Engineer: The target is a fungal-type protein kinase domain-containing protein from Onygenales.

Target sequence: MDAPKAFMLENASILLQVAGNRLPANVSSLQERMPQVEKSHLLHTESDVIRASIQYLLHPINVATSRLVPSSGRLFCRGEAREGGGCRTDLRWIYWNGSGWTNIAVLEFKNSRVLRWSDFKDAVSDQNNAKAMVDSAYGTHPHYTHFTNNAVWLSKQARKYAQNTGAPDVAIFDWDKMFIFNFYGMAEHLQNPVLAKGIWFEEGNSSQQGHTFRMILFGFLVRALQRQGIIT

Starting minibinder: SIKEALEKLKRAVQKLIDQDGVKEKILKEIKKAKLTKKQKKRLLKALEVGGEDQVYNVLDVIVSLIFEAEEEERQ

The two are predicted to dock like this:
Amino acid sequence: MDAPKAFMLENASILLQVAGNRLPANVSSLQERMPQVEKSHLLHTESDVIRASIQYLLHPINVATSRLVPSSGRLFCRGEAREGGGCRTDLRWIYWNGSGWTNIAVLEFKNSRVLRWSDFKDAVSDQNNAKAMVDSAYGTHPHYTHFTNNAVWLSKQARKYAQNTGAPDVAIFDWDKMFIFNFYGMAEHLQNPVLAKGIWFEEGNSSQQGHTFRMILFGFLVRALQRQGIIT
Amino acid sequence: SIKEALEKLKRAVQKLIDQDGVKEKILKEIKKAKLTKKQKKRLLKALEVGGEDQVYNVLDVIVSLIFEAEEEERQ
């Protein structure tokens, strides 16, 4: 599977607005930033990031989303064990409607130095130049992408998750930064042009209420549930 | 240096993502890399347990090893 040839920059404020419009009563903790004291616990590995994220990111999000889904179904947040005893670094949200499962979204955890803006920036496009960027990549080499360094394999990994699950909403998180991919509307066939939408997100300062990882990930999940027709 | 060898290995493995027979090709690249026995053992373990995700598991370990090498330089 080739990396996306480019991504169209998507406005993070759209997801924050989606989150704010659907925020349940009494879940104001989503407006809180990740606790800085957790960095003092030496988050050296992906496992360290996952452990801290379970408590401070995933739990608040799962509480909030459980209040949104229809009572006729149930939303689950699961990681799968690897054969051979390793644990996976990706988590999935899946929805049970009473008769079948639907994959909703994927979250991949990385250690703190993998996700770098400089690796993504040359793949940024807008409505006016997106096609030209994709065509340029094909013209250079059929497998060429404007992503560089870590963004090449990160974007391939994200696309593989989207293809394998059928869920176009894939986020990568390293405690300090989140990158959100949206593959919605992309063809599943290898010969179609590959373009993704993307959001680079870092938490805001204390004067920016709700500019938090909890809020943007909640908005990410709300959009994913809406895309699957599970909520309005 | 170790960091240079790891960066070279990272580039080589990234080129293999789209290829068939990727496990054997990654194994060859790990074996020829100028890395310590301990580092190679970690990389080989990531290759072994990865299944269809083996290339990404190896890349994750390479990046971790680069961070560790950078930390040792500062200390």

Every structure and binding outcome here is predicted by modelling, not measured.

For the first trial, tell me whether the binder's V63E variant gains or loses affinity.

Analyst: It gains predicted affinity and becomes the running best. On binder helix 4, glutamate keeps valine's contact with target V114 and adds a hydrogen bond to target N150, so a longer side chain with a polar tip seems to suit this spot. Binder F67 also picks up contacts with target L43 and S112.

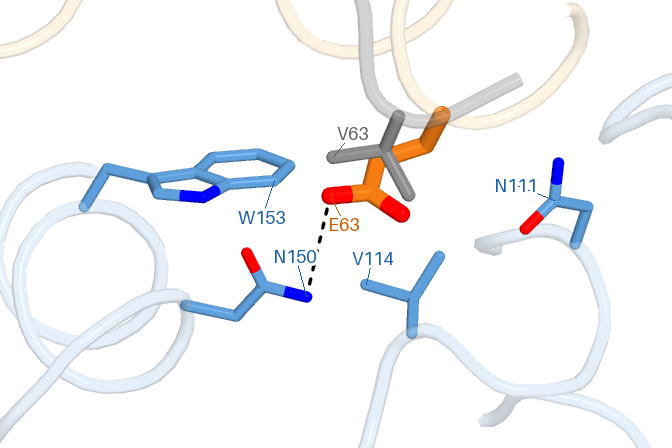
V63E with target N111, V114, N150 and W153, showing the old side chain in gray, the new in orange and target residues in blue. Only one of the repeated predictions is pictured each time, with dashes for its possible hydrogen bonds; the description keeps to bonds found in a majority of the models.

Engineer: Can I order L59I/I62V without worrying about losing binding?

Analyst: No, predicted binding drops sharply, and no reliable pose emerges. On helix 4, L59 rests against target W153, while I62 has no consistent target contact. Branching nearer the backbone may fit the tryptophan poorly, or the smaller valine may loosen the binder's own packing.

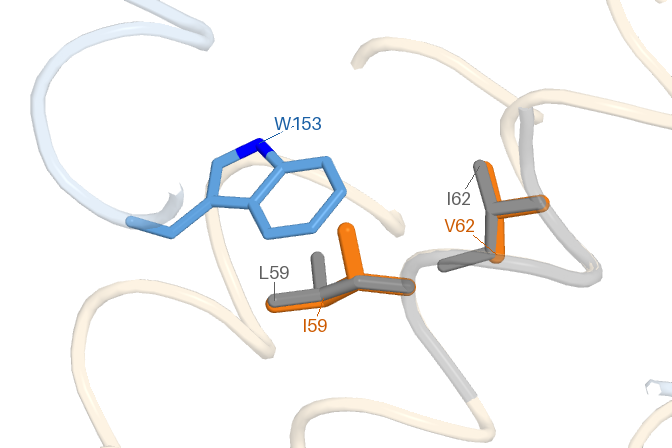
L59I/I62V with target W153, overlaid on the earlier design's pose.

Engineer: Consider D53G. Does it raise, lower or preserve binding?

Analyst: It lowers predicted binding greatly. This loop aspartate forms salt bridges with target R88 and K160, and the variant cannot be placed confidently. Glycine removes the charge and probably makes the loop floppier.

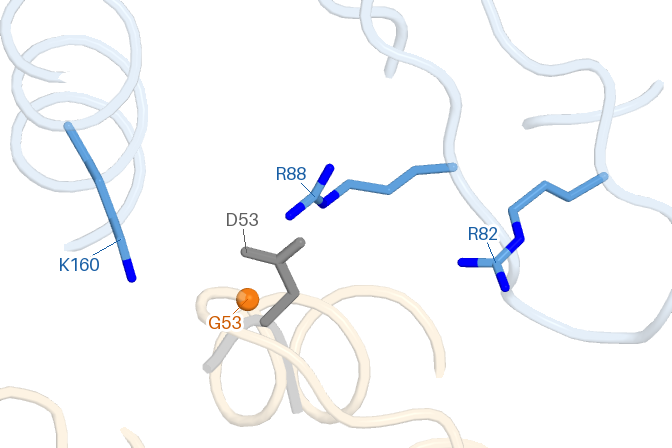
D53G with target R82, R88 and K160.

Engineer: Tell me whether D18A gains or loses affinity.

Analyst: It loses a great deal of predicted affinity, leaving the pose uncertain. Binder D18, in a loop, touches target M1, hydrogen-bonds to its backbone and forms a salt bridge with target K156. Alanine can make neither polar interaction, which apparently outweighs any relief from repulsion by target D2.

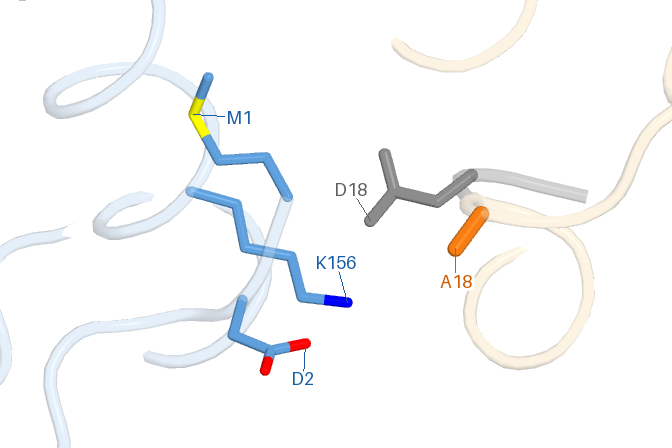
D18A with target M1, D2 and K156, overlaid on the earlier design's pose.

Engineer: Can I order E71R without losing binding?

Analyst: No, binding is predicted to drop. On helix 4, E71 pairs with target R113. Arginine instead lies against target H44 and hydrogen-bonds to it, while binder F67 loses target L43. The new bond seems a poor trade for the salt bridge.

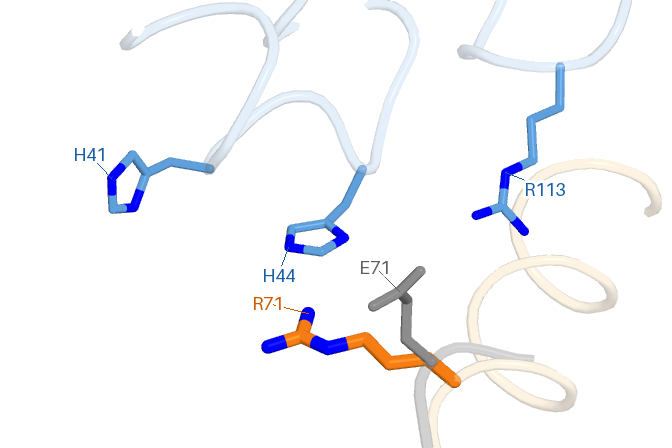
E71R with target H41, H44 and R113.

Engineer: Consider E52K. Does it raise, lower or preserve binding?

Analyst: It lowers modelled binding severely, with no dependable pose. Loop residue E52 holds target K160 through packing, a backbone hydrogen bond and a salt bridge. Lysine likely turns that attraction into repulsion.

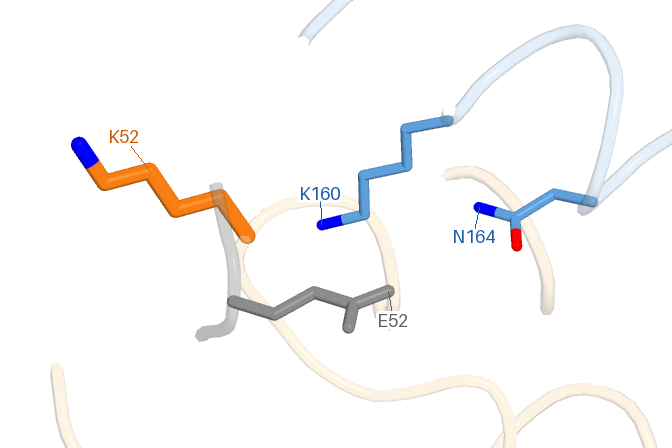
E52K with target K160 and N164.

Engineer: Does Q14E/F67K gain or lose affinity?

Analyst: It loses heavily in the prediction, and its placement is unresolved. Q14 on helix 1 leans on target W153, while F67 on helix 4 nestles among target L43, H44, S112 and R113. Replacing that ring with a positive charge beside an arginine is plausibly costly, but the new glutamate may contribute too.

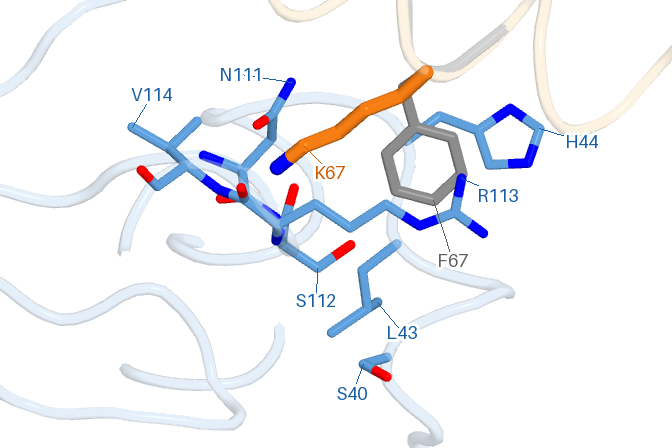
F67K with target L43, H44, S112, R113 and neighbours, overlaid on the earlier design's pose.

Engineer: Can I order E63R and expect to keep binding?

Analyst: No, predicted binding falls. E63 contacts target V114 and N150. With arginine the binder sits differently, and the side chain meets target R78, forms a salt bridge with target E80 and approaches the positive target R88. The shift suggests that the original site accommodates arginine poorly.

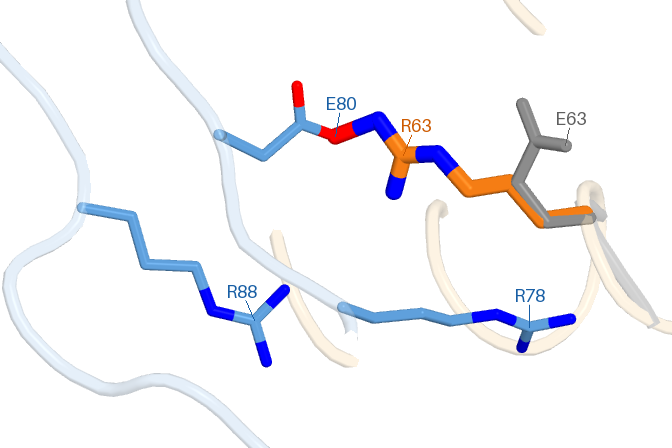
E63R with target R78, E80 and R88, the old binder overlaid on the new pose.

Engineer: Consider V49E. What happens to binding?

Analyst: Predicted binding rises, so V49E joins V63E in the running best. On helix 3, valine touches target R82. Glutamate contacts target G86 instead, and binder N57 now packs against that arginine. An acid may suit this basic target loop, but no new salt bridge appears, so the contacts explain the gain only partly.

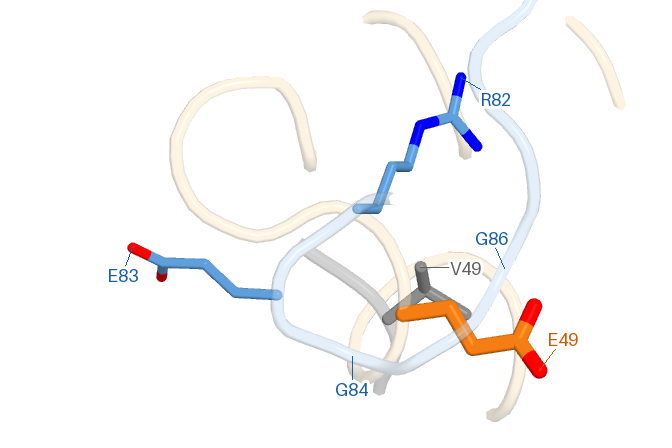
V49E with target R82, E83, G84 and G86.

Engineer: Tell me whether Q14M/S64E gains or loses affinity.

Analyst: It gains computed affinity, and both edits enter the running best. Where Q14 meets only target W153, the flexible, nonpolar methionine also reaches target N149 and V152. On helix 4, S64 merely grazes the target, whereas glutamate settles against target T45 and N111 and hydrogen-bonds to the backbone of target E46, despite their like charges. Either edit, or both, could account for the gain.

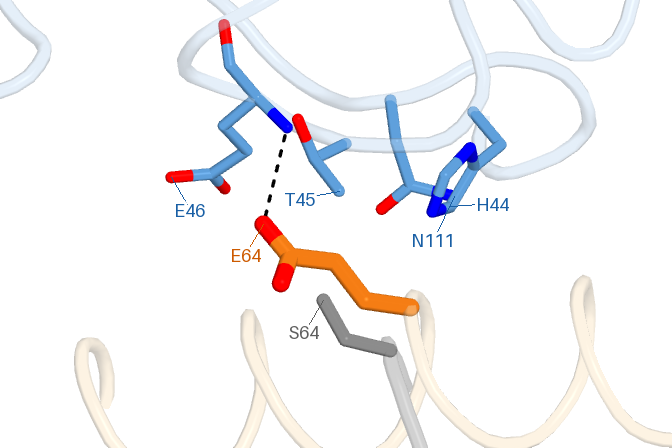
S64E with target H44, T45, E46 and N111.

Engineer: Can I order I17Y without worrying about binding?

Analyst: No, binding is expected to drop. On helix 1, both isoleucine and tyrosine lie against target W153 and K156, though with tyrosine, binder E49 loses target G86. The bulkier ring may nudge the binder out of position, but the local contacts show no clear cause.

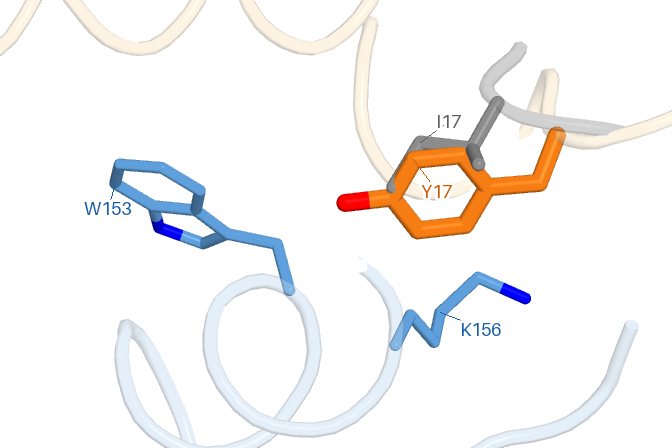
I17Y with target W153 and K156.

Engineer: Consider I17F/F67A. Does it raise, lower or preserve binding?

Analyst: It lowers predicted binding greatly. F17 keeps target K156 but loses W153. F67 covers target H44, S112 and R113, whereas alanine only brushes the histidine. Elsewhere, binder M14 loses target V152, binder N57 its hydrogen bond to target R82, and binder D60 its packing against target E46. Both edits may loosen the fit.

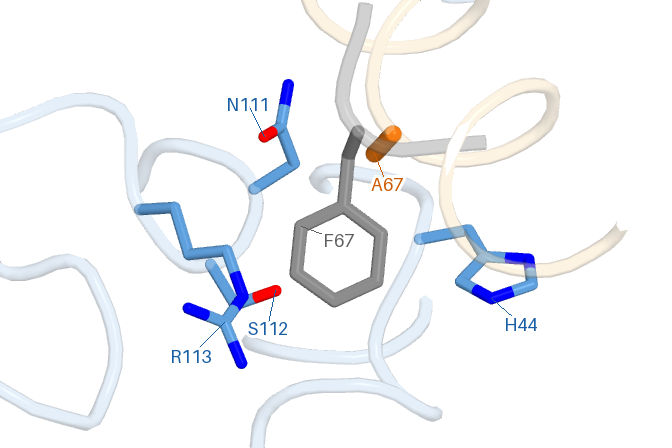
F67A with target H44, N111, S112 and R113.

Engineer: Does E64Y/E70Y gain or lose affinity?

Analyst: It loses modelled affinity. Y64 lies against target H44 and T45, giving up glutamate's contact with target N111 and its bond to the target E46 backbone. Further along helix 4, E70's salt bridge with target R113 disappears, and Y70 finds no lasting partner. Binder F67 also loses target H44 and S112. The rings seem unable to replace the acids' polar contacts, though each edit's share is unknown.

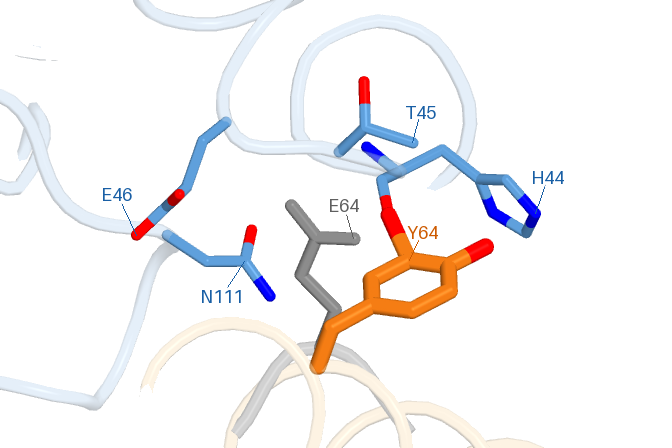
E64Y with target H44, T45, E46 and N111.

Engineer: Can I order K10A/F67Q without losing binding?

Analyst: No, predicted binding falls steeply, with no trustworthy pose. K10 on helix 1 hydrogen-bonds to target N150, albeit near the positive target R116. Alanine cannot make that bond, and glutamine lacks the ring that F67 sets against target H44, S112 and R113. Either loss could matter.

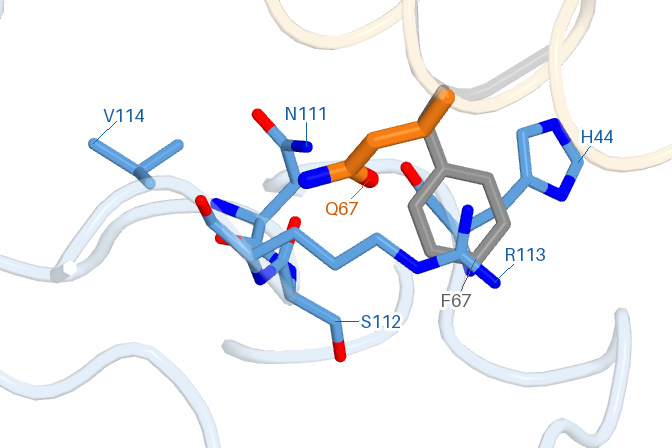
F67Q with target H44, N111, S112, R113 and V114, overlaid on the earlier design's pose.

Engineer: Consider D18F/D60L. Is binding raised, lowered or preserved?

Analyst: Greatly lowered in the prediction, and the pose is in doubt. D18 pairs with target K156, and D60 on helix 4 with target K110. Both also sit near target acids, but hydrophobic replacements sacrifice the salt bridges, which probably costs more than easing that repulsion saves.

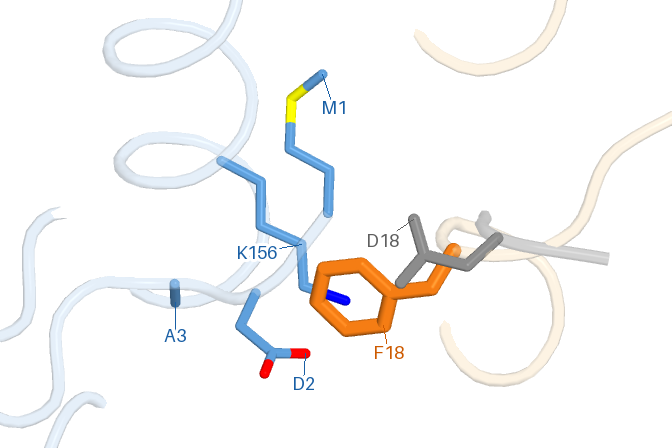
D18F with target M1, D2, A3 and K156, overlaid on the earlier design's pose.

Engineer: Which design ranks best overall?

Analyst: The Q14M/V49E/V63E/S64E variant, which has a confidently modelled interface and is predicted to bind far better than the start.

Its sequence: SIKEALEKLKRAVMKLIDQDGVKEKILKEIKKAKLTKKQKKRLLKALEEGGEDQVYNVLDVIEELIFEAEEEERQ

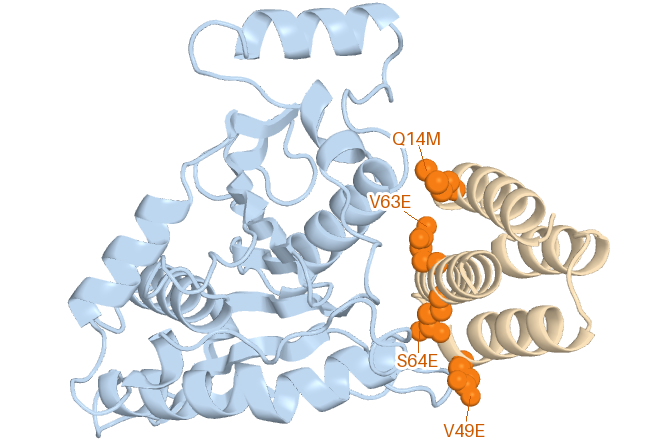
The final complex, with the target pale blue, the binder pale orange and side chains that differ from the start as orange spheres.

Engineer: What does this target want from a binder?

Analyst: The predictions favor acids facing its basic residues: binder D18 at target K156, E52 at target K160, D53 at target R88 and K160, and E71 at target R113. Single edits support each of these, while D60 and E70 form salt bridges but change only in paired edits. Glutamate is also favored at binder positions 49 and 63, and in the best design E63 reaches both target N150 and R116.

For packing, the predictions favor binder M14, I17, L59 and the unvaried Y56 around target W153, with E64 beside target T45 and F67 against target H44, S112 and R113. Every variant lacking F67 fares far worse, although each carries a second edit.

They argue against removing or reversing the paired acidic charges, putting arginine at binder position 63, or placing an aromatic ring at position 17. A nearby like charge alone is a poor reason to remove an acid that also makes a salt bridge or hydrogen bond.